The target is a putative auto-transporter adhesin head GIN domain-containing protein from Spirosoma.

Target sequence: MGLNKTHDMQKHTSLGTLILLLVTLVKGYGQATETRPIQSFNGIKTDGLVQVHLQQGEKESLKLVVKGIGLKDIITSVENNVLTVKTEGDYNGEEINVYVTYRQLKSIAVDGASKLFGKSTIKSKTLAIATSGAGDAFLTVDVDDLQIAMTGAGNLTIGGRAKSEKIVTTGPINGSLNKSGLITAK

Starting nanobody, numbered sequentially along the chain: QVQLQESGGGLVQPGGSLRLSCAASGSISSKNSMGWYRQTPGNQRELVATILPYGYTAYADSLKGRFTISRENAENTVYLQMNSLKPEDTAIYYCKYEVPGPRGDGYDYWGQGTQVTVSS

The two are predicted to dock like this:
């Protein structure tokens, strides 16, 4: 539901007609928040200029905290157990923060210039991570099987541990979870 | 053990399309990644596309938008749809099945390869 709420920033001192005109000229500049209902998911895709903050919890939730962009321009949808969080079109200087609570994650895809920050250790049997474009991901994992494909120019930092891991990349990659507890790639 | 059989290669004109197939048999898990690589004479194999568990994909940046990897979970078959082919896409295309390992790179199974030739 794309409810675009514009607040009246010019309600004091102006005549009624002038107040209405000033309200319409100033909309969209303040910080806006929205909590969106989402279906269950166990995968996440990020794209565009979003900054996504992941936290493990008992009930899936999604909260937008944005500045300089309308809430309706932030696409959030769940299809086939995959949550997509993205922007479309060209944006510059906007602050687009999306706070996501997940129960379980099996897959993560980061593209565009999006950034993904994990605040919880991701625990799973198998975790698949794909990064492309200029997207960044900063995650901590505790998994049996970690499979990573990195084909972009963004930054990847993964800490934690895995019983087994497989990493495919077009660029240099450093470390391994079993040796140093850290994988980095640029 | 895993065996991989590629098919669908051949000769095509620039701007044409081909669909490569890779049938995997043996001890196959849908939770192991598969991918396509290509190799020209005198060069190392380069990644074309990979498909991770749960259907996520990654592509070499220069090929994004022209090539599409997909996988049929029930058939243990991975496909590479190649559109808008260019002479530079001429190569031997290899299928790979990836087995994660405790020291990072794990183990790879490779097919024998299928030749793709894009010629005016």
């Amino acid at each position: 539901m794309g409810l675009n709420k514009t607040h009246d920033m010019q309600k004091h001192t102006s005549l009624g007609t002038l107040i209405l005109l000033l309200v319409t000229l100033v909309k969209g500049y303040g910080q806006a928040t929205e909590t969106r209902p989402i279906q269950s998911f166990n995968g996440i895709k990020t794209d565009g200029l979003v900054q996504v903050h992941l936290q493990q919890g008992e009930k899936e939730s999604l909260k937008l905290v944005v500045k300089g962009i309308g809430l309706k321009d932030i696409i959030t949808s769940v299809e086939n157990n995959v949550l997509t969080v993205k922007t479309e079109g060209d944006y510059n200087g906007e602050e687009i923060n999306v706070y996501v609570t997940y129960r379980q994650l099996k897959s993560i895809a980061v593209d565009g210039a999006s950034k993904l920050f994990g605040k919880s250790t991701i625990k799973s049997k198998t975790l698949a991570i794909a990064t492309s474009g200029a997207g960044d991901a900063f995650l901590t994992v505790d998994v049996d099987d970690l499979q990573i494909a990195m084909t972009g120019a963004g930054n990847l930092t993964i800490g934690g541990r895995a019983k087994s891991e497989k990493i495919v990349t077009t660029g240099p990659i450093n470390g391994s979870l079993n040796k140093s507890g850290l994988i980095t790639a640029k | 053990q895993v065996q991989l059989q590629e098919s669908g290669g051949g000769l095509v004109q620039p701007g044409g399309s081909l669909r490569l197939s890779c049938a995997a048999s043996g001890s196959i898990s849908s939770k192991n990644s598969m991918g396509w690589y290509r190799q020209t004479p005198g060069n190392q194999r380069e990644l074309v596309a990979t498909i991770l568990p749960y259907g996520y994909t990654a592509y070499a940046d220069s090929l994004k938008g022209r090539f599409t990897i997909s996988r049929e979970n029930a058939e243990n078959t991975v496909y590479l749809q190649m559109n808008s082919l260019k002479p530079e896409d001429t190569a031997i295309y290899y299928c790979k099945y990836e087995v994660p390992g405790p020291r990072g790179d794990g183990y790879d199974y490779w097919g024998q390869g299928t030749q793709v030739t894009v010629s005016s």

The structures here are computed rather than measured, so every effect on binding is a prediction.

## Round 1: Ser33

Binder Ser33, in CDR1, hydrogen-bonds to the target's Gln147 through both backbone and side chain. What happens if we change serine 33 to alanine?

Predicted affinity is about the same, and the starting design remains our reference. Alanine keeps the backbone bond, which suggests the hydroxyl adds little.

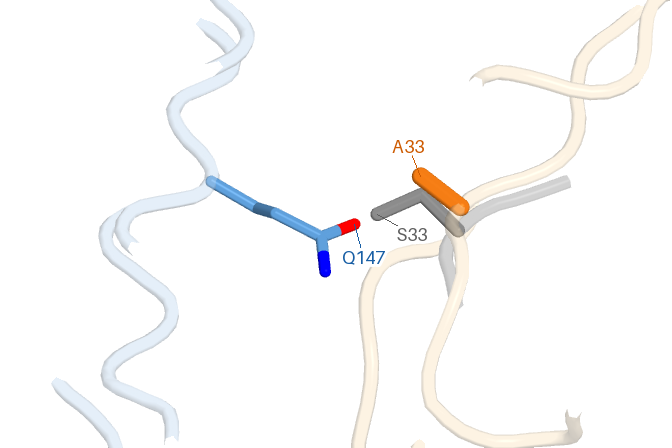
Serine 33 to alanine beside target Gln147, with the old side chain gray, the new one orange and target residues blue. Each close-up shows one of several predicted models, with close polar atoms joined by dashes; the text follows the consensus of the predictions, so the two can differ.

## Round 2: Ala58

In CDR2, Ala58 only grazes the target's Ala149 and Thr151. How does alanine 58 to histidine fare?

It comes out far behind in the prediction. The model finds no reliable binding arrangement, perhaps because a ring cannot fit where a methyl group sits.

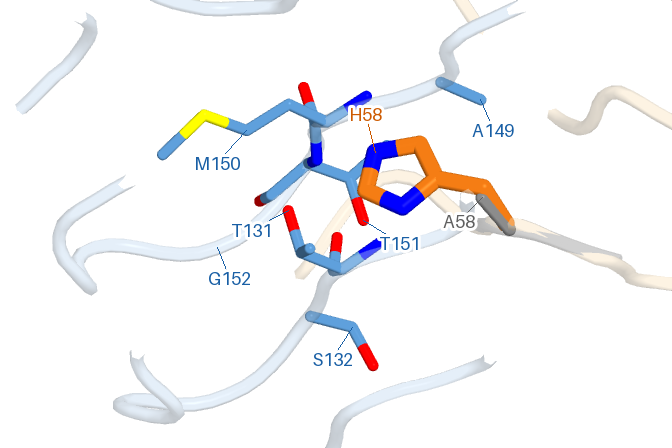
Alanine 58 to histidine, overlaid on the reference pose, near target Ala149 and Thr151.

## Round 3: Leu52

Leu52 of CDR2 rests against the target's Ala128, Ile148 and Ala149. What would you expect from leucine 52 to glycine?

The result is a large predicted loss, with no dependable placement on the target. Small target residues offer a flat, nonpolar patch, and glycine presumably leaves it uncovered.

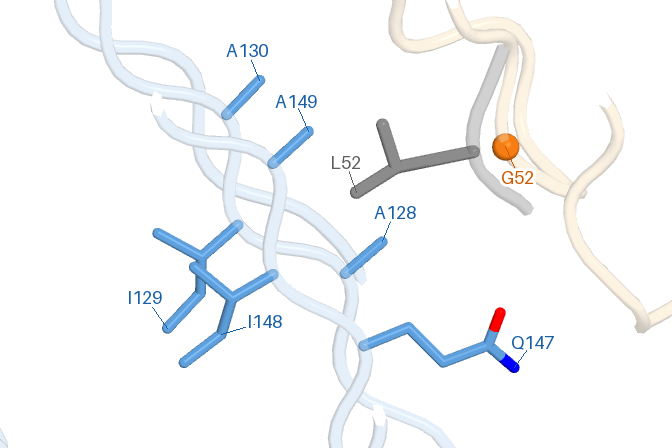
Leucine 52 to glycine, overlaid on the reference pose, with target Ala128, Ile148 and Ala149.

## Round 4: Thr50

Thr50, also in CDR2, lightly brushes the target's Ala149. What does threonine 50 to tyrosine do?

Predicted affinity decreases, and the geometry of the complex becomes uncertain. The aromatic ring may need more room than this spot provides.

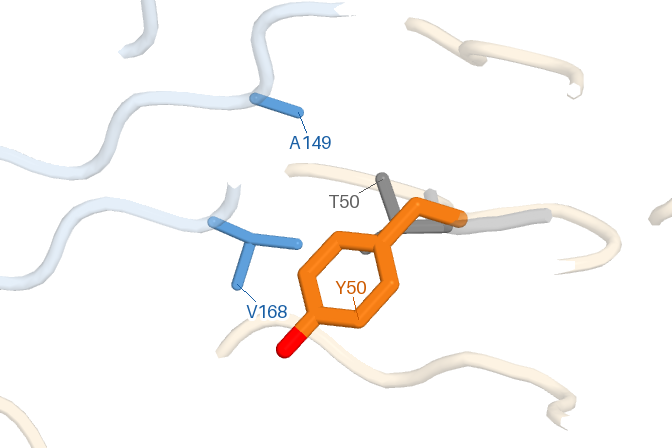
Threonine 50 to tyrosine, near target Ala149 and Val168.

## Round 5: Asp108

Asp108 in CDR3 forms a salt bridge with the target's Lys166. How does the binder respond to aspartate 108 to asparagine?

This replacement is expected to reduce affinity sharply, and no convincing complex emerges. Asparagine has nearly the same shape, so the missing negative charge is the likely cause.

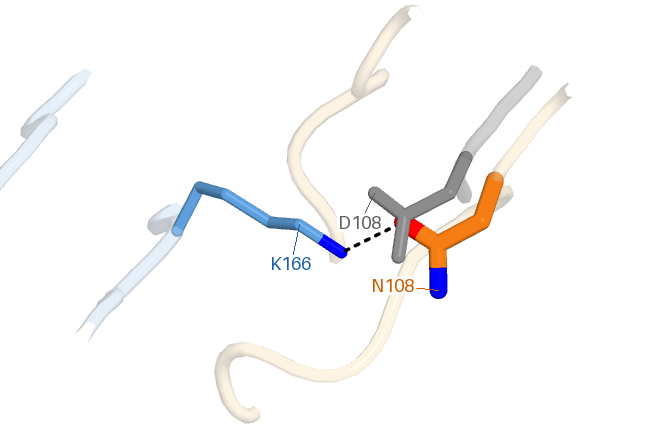
Aspartate 108 to asparagine, with target Lys166.

## Round 6: Tyr54

CDR2's Tyr54 lies against the target's Lys106 and Thr126. Where does tyrosine 54 to glutamine leave us?

The variant scores far below the reference in the prediction and has no trustworthy pose. A flat ring can cover the hydrocarbon parts of lysine and threonine, which a flexible amide probably does less well.

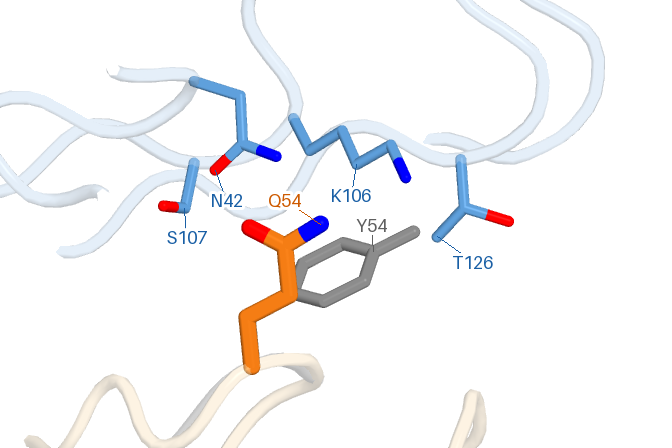
Tyrosine 54 to glutamine, overlaid on the reference pose, near target Lys106 and Thr126.

## Round 7: Pro102

The backbone of Pro102, in CDR3, hydrogen-bonds to the target's Asn178. What follows from proline 102 to histidine?

Predicted affinity hardly moves, so the reference stays. Histidine bonds to the backbone of the target's Lys163 instead, and one polar contact seems to substitute for the other.

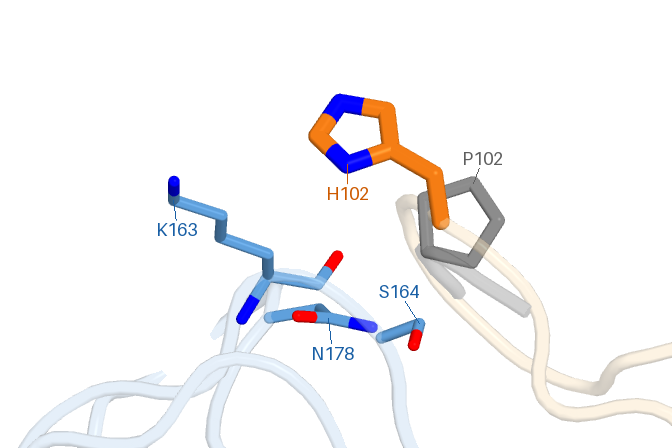
Proline 102 to histidine, with target Lys163 and Asn178.

## Round 8: Arg103

Next door, Arg103 makes only glancing contact with the target's Glu165 and Asn178. What comes of arginine 103 to glycine?

We get a predicted gain, and this variant becomes the reference. Glycine lightly touches the same residues, plus the target's Ser176 and Lys179. Such faint contacts explain little, though the loop may settle more easily without a long, positive side chain near that lysine.

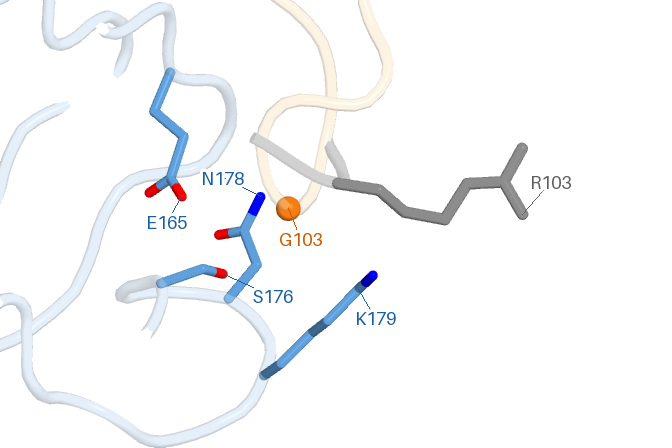
Arginine 103 to glycine, near target Glu165, Ser176, Asn178 and Lys179.

## Round 9: Val99

Val99 in CDR3 scarcely reaches the target's Lys166. What is the effect of valine 99 to phenylalanine?

Predicted affinity decreases steeply, and the model cannot place the binder with confidence. The contacts do not explain this; the ring might disturb the loop's own shape.

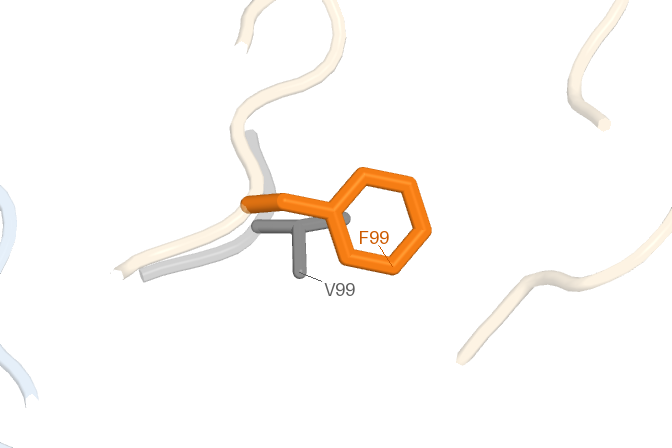
Valine 99 to phenylalanine, with no target residue close enough to be drawn.

## Round 10: Pro100

CDR3's Pro100 nestles among the target's Asp145, Gln147, Ser164, Glu165 and Lys166. How would you rate proline 100 to serine?

It falls far behind in the prediction, without a well-defined complex. Proline both fills this site and stiffens the loop, and serine probably does neither adequately.

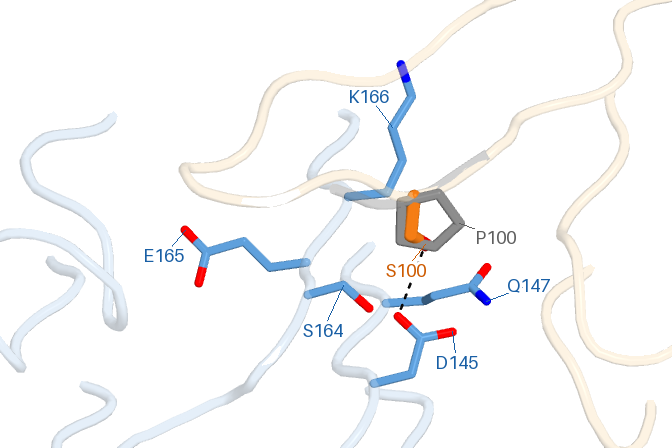
Proline 100 to serine, among target Asp145, Gln147, Ser164, Glu165 and Lys166.

## Round 11: Ser33

The reference still has Ser33, with its backbone and side-chain bonds to the target's Gln147. What about serine 33 to proline?

Here the predicted loss is large, and the binding arrangement is unresolved. Alanine was tolerated, so the trouble probably lies in the backbone, where proline removes the amide hydrogen and restricts the available angles.

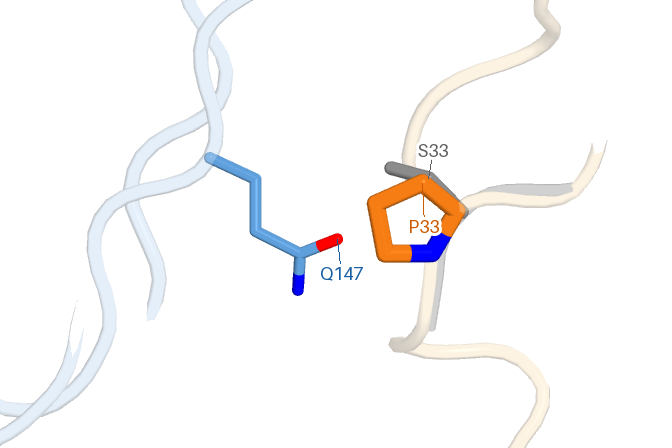
Serine 33 to proline, overlaid on the reference pose, beside target Gln147.

## Round 12: Glu98

Glu98 in CDR3 leans on the target's Lys166. What happens with glutamate 98 to methionine?

Predicted affinity increases, and Met98 joins Gly103 in the new reference. Methionine keeps the Lys166 contact and reaches the target's Val168, while binder Thr50 now sits firmly against target Ala149. Glutamate had no modelled salt bridge to lose, and a nonpolar chain plausibly suits valine and the lysine's hydrocarbon stem better.

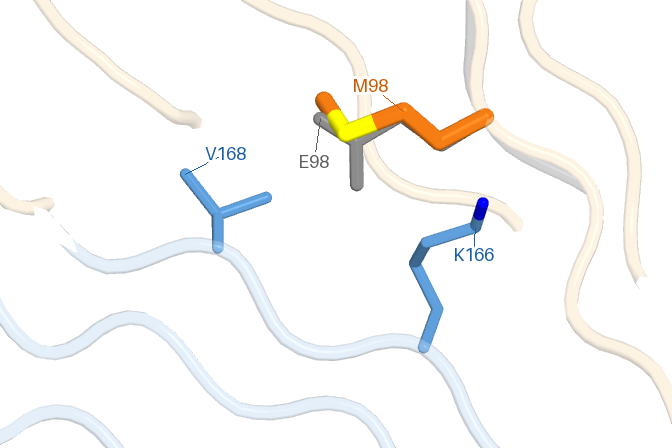
Glutamate 98 to methionine, with target Lys166 and Val168.

## Round 13: Gly101

Gly101 of CDR3 shares a backbone-to-backbone hydrogen bond with the target's Glu165. Which way does glycine 101 to aspartate take us?

The variant scores below the reference in the prediction. Yet that bond survives, binder Pro102 regains its bond to target Asn178, and binder Asp105 gains a salt bridge with target Lys179. Repulsion from Glu165 or backbone strain may outweigh these additions.

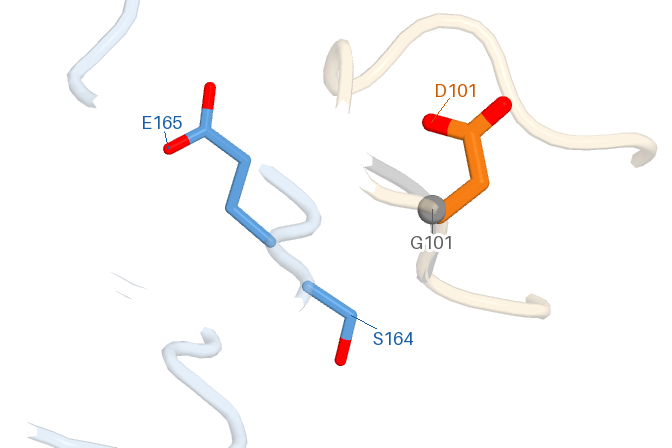
Glycine 101 to aspartate, near target Ser164 and Glu165.

## Round 14: Pro53

Pro53 in CDR2 presses against the target's Thr126, Ala128 and Gln147. What do you make of proline 53 to glycine?

It is expected to reduce affinity greatly, and no reliable pose is found. Glycine gives up the ring's contact surface and loosens the loop, and either could be responsible.

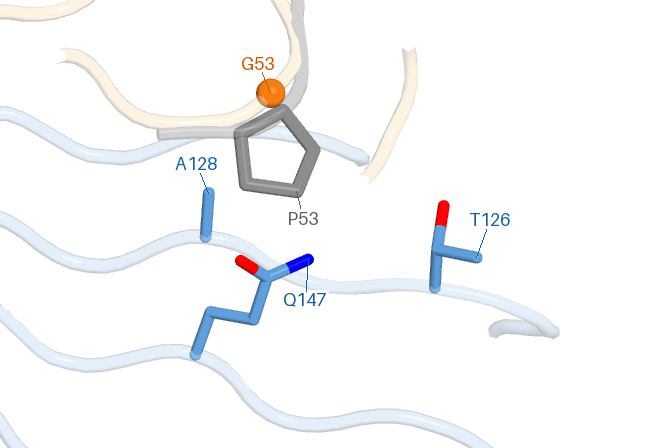
Proline 53 to glycine, with target Thr126, Ala128 and Gln147.

## Round 15: Thr50

In the current reference, Thr50 is seated against the target's Ala149. How does threonine 50 to leucine turn out?

It comes out well behind, a large predicted loss. Leucine contacts the target's Val168 instead, while binder Leu47 loses target Val168 and Thr170, and binder Leu52 loses target Gln147. Together with the tyrosine result, this suggests that extra bulk here pushes neighbors off the surface.

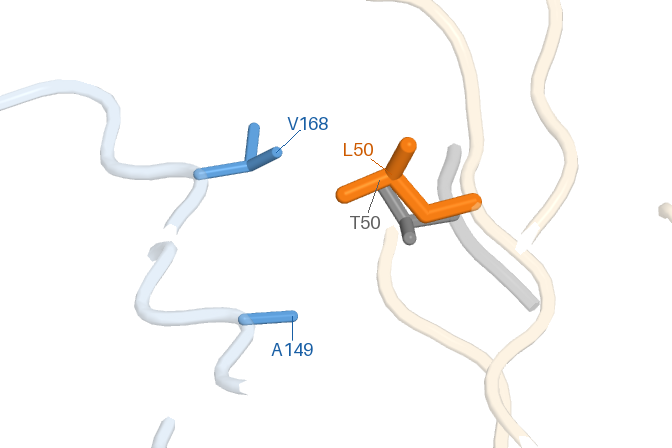
Threonine 50 to leucine, near target Ala149 and Val168.

## Round 16: Pro100

Pro100 still touches the target's Asp145, Gln147 and Ser164 through Lys166. What does proline 100 to arginine bring?

Predicted affinity decreases sharply, leaving the binder's position in doubt. The nearby acidic residues evidently do not compensate. Since both serine and arginine lose, the site seems to favor proline's compact, rigid shape.

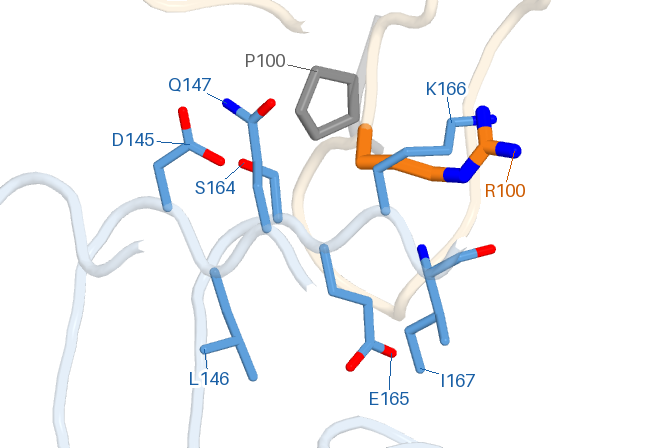
Proline 100 to arginine, overlaid on the reference pose, among target Asp145, Gln147, Glu165 and Lys166.

## Round 17: Tyr56

Tyr56 in CDR2 lies on the target's Val82, Ser107 and Ala109, and hydrogen-bonds to Ser107. What is your guess for tyrosine 56 to phenylalanine?

This replacement is expected to enhance affinity greatly, and it becomes the reference. The hydrogen bond goes, but the ring keeps its other contacts and adds the target's Ile44, Lys45 and Ile108. Binder Leu52 also gains target Ile129, and binder Tyr54 gains target Ser107. Without the hydroxyl, the ring probably settles further into this largely nonpolar patch, bringing CDR2 with it.

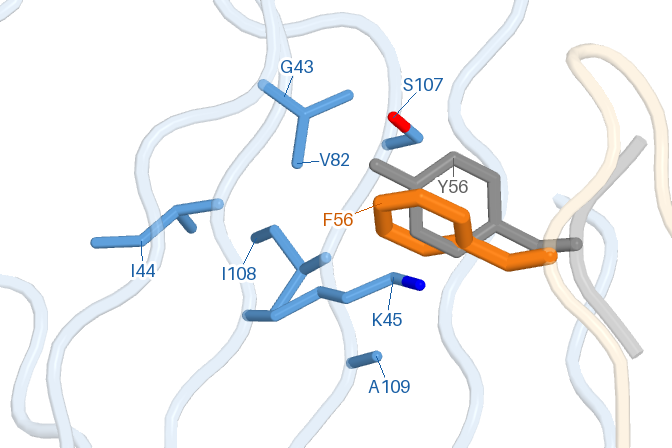
Tyrosine 56 to phenylalanine, with target Ile44, Lys45, Val82, Ser107, Ile108 and Ala109.

## What this target wants

The best design combines arginine 103 to glycine, glutamate 98 to methionine and tyrosine 56 to phenylalanine. It comes out far ahead of the start in the prediction, with a confidently modelled interface.

Final sequence: QVQLQESGGGLVQPGGSLRLSCAASGSISSKNSMGWYRQTPGNQRELVATILPYGFTAYADSLKGRFTISRENAENTVYLQMNSLKPEDTAIYYCKYMVPGPGGDGYDYWGQGTQVTVSS

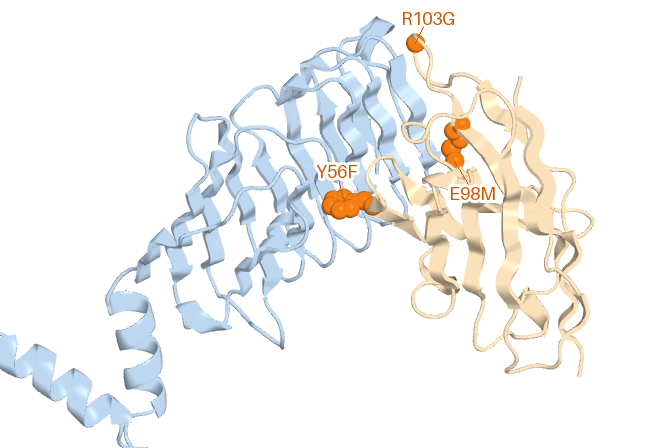
The final complex, with the target pale blue, the binder pale orange and the side chains that differ from the start as orange spheres.

In the binder's CDR2, the predictions favor close, largely nonpolar packing across the target's strands: leucine at 52, proline at 53, an aromatic ring at 54 and phenylalanine at 56. Positions 50 and 58 do best staying small.

In CDR3, they favor methionine at 98 against target Lys166 and Val168, valine at 99, a rigid proline at 100, glycine at 101 and 103, and a negative charge at 108 to meet Lys166. Position 102 accepts histidine, and CDR1's position 33 accepts alanine, which preserves the backbone bond to target Gln147. Framework Leu47 and Lys64 also contact the target, as do Lys31 and Tyr59 through their backbones, but none was varied.

The predictions argue against adding bulk at binder positions 50, 58 and 99, stripping the packing side chains from CDR2, neutralizing Asp108, replacing Pro100, or placing proline at 33 or aspartate at 101.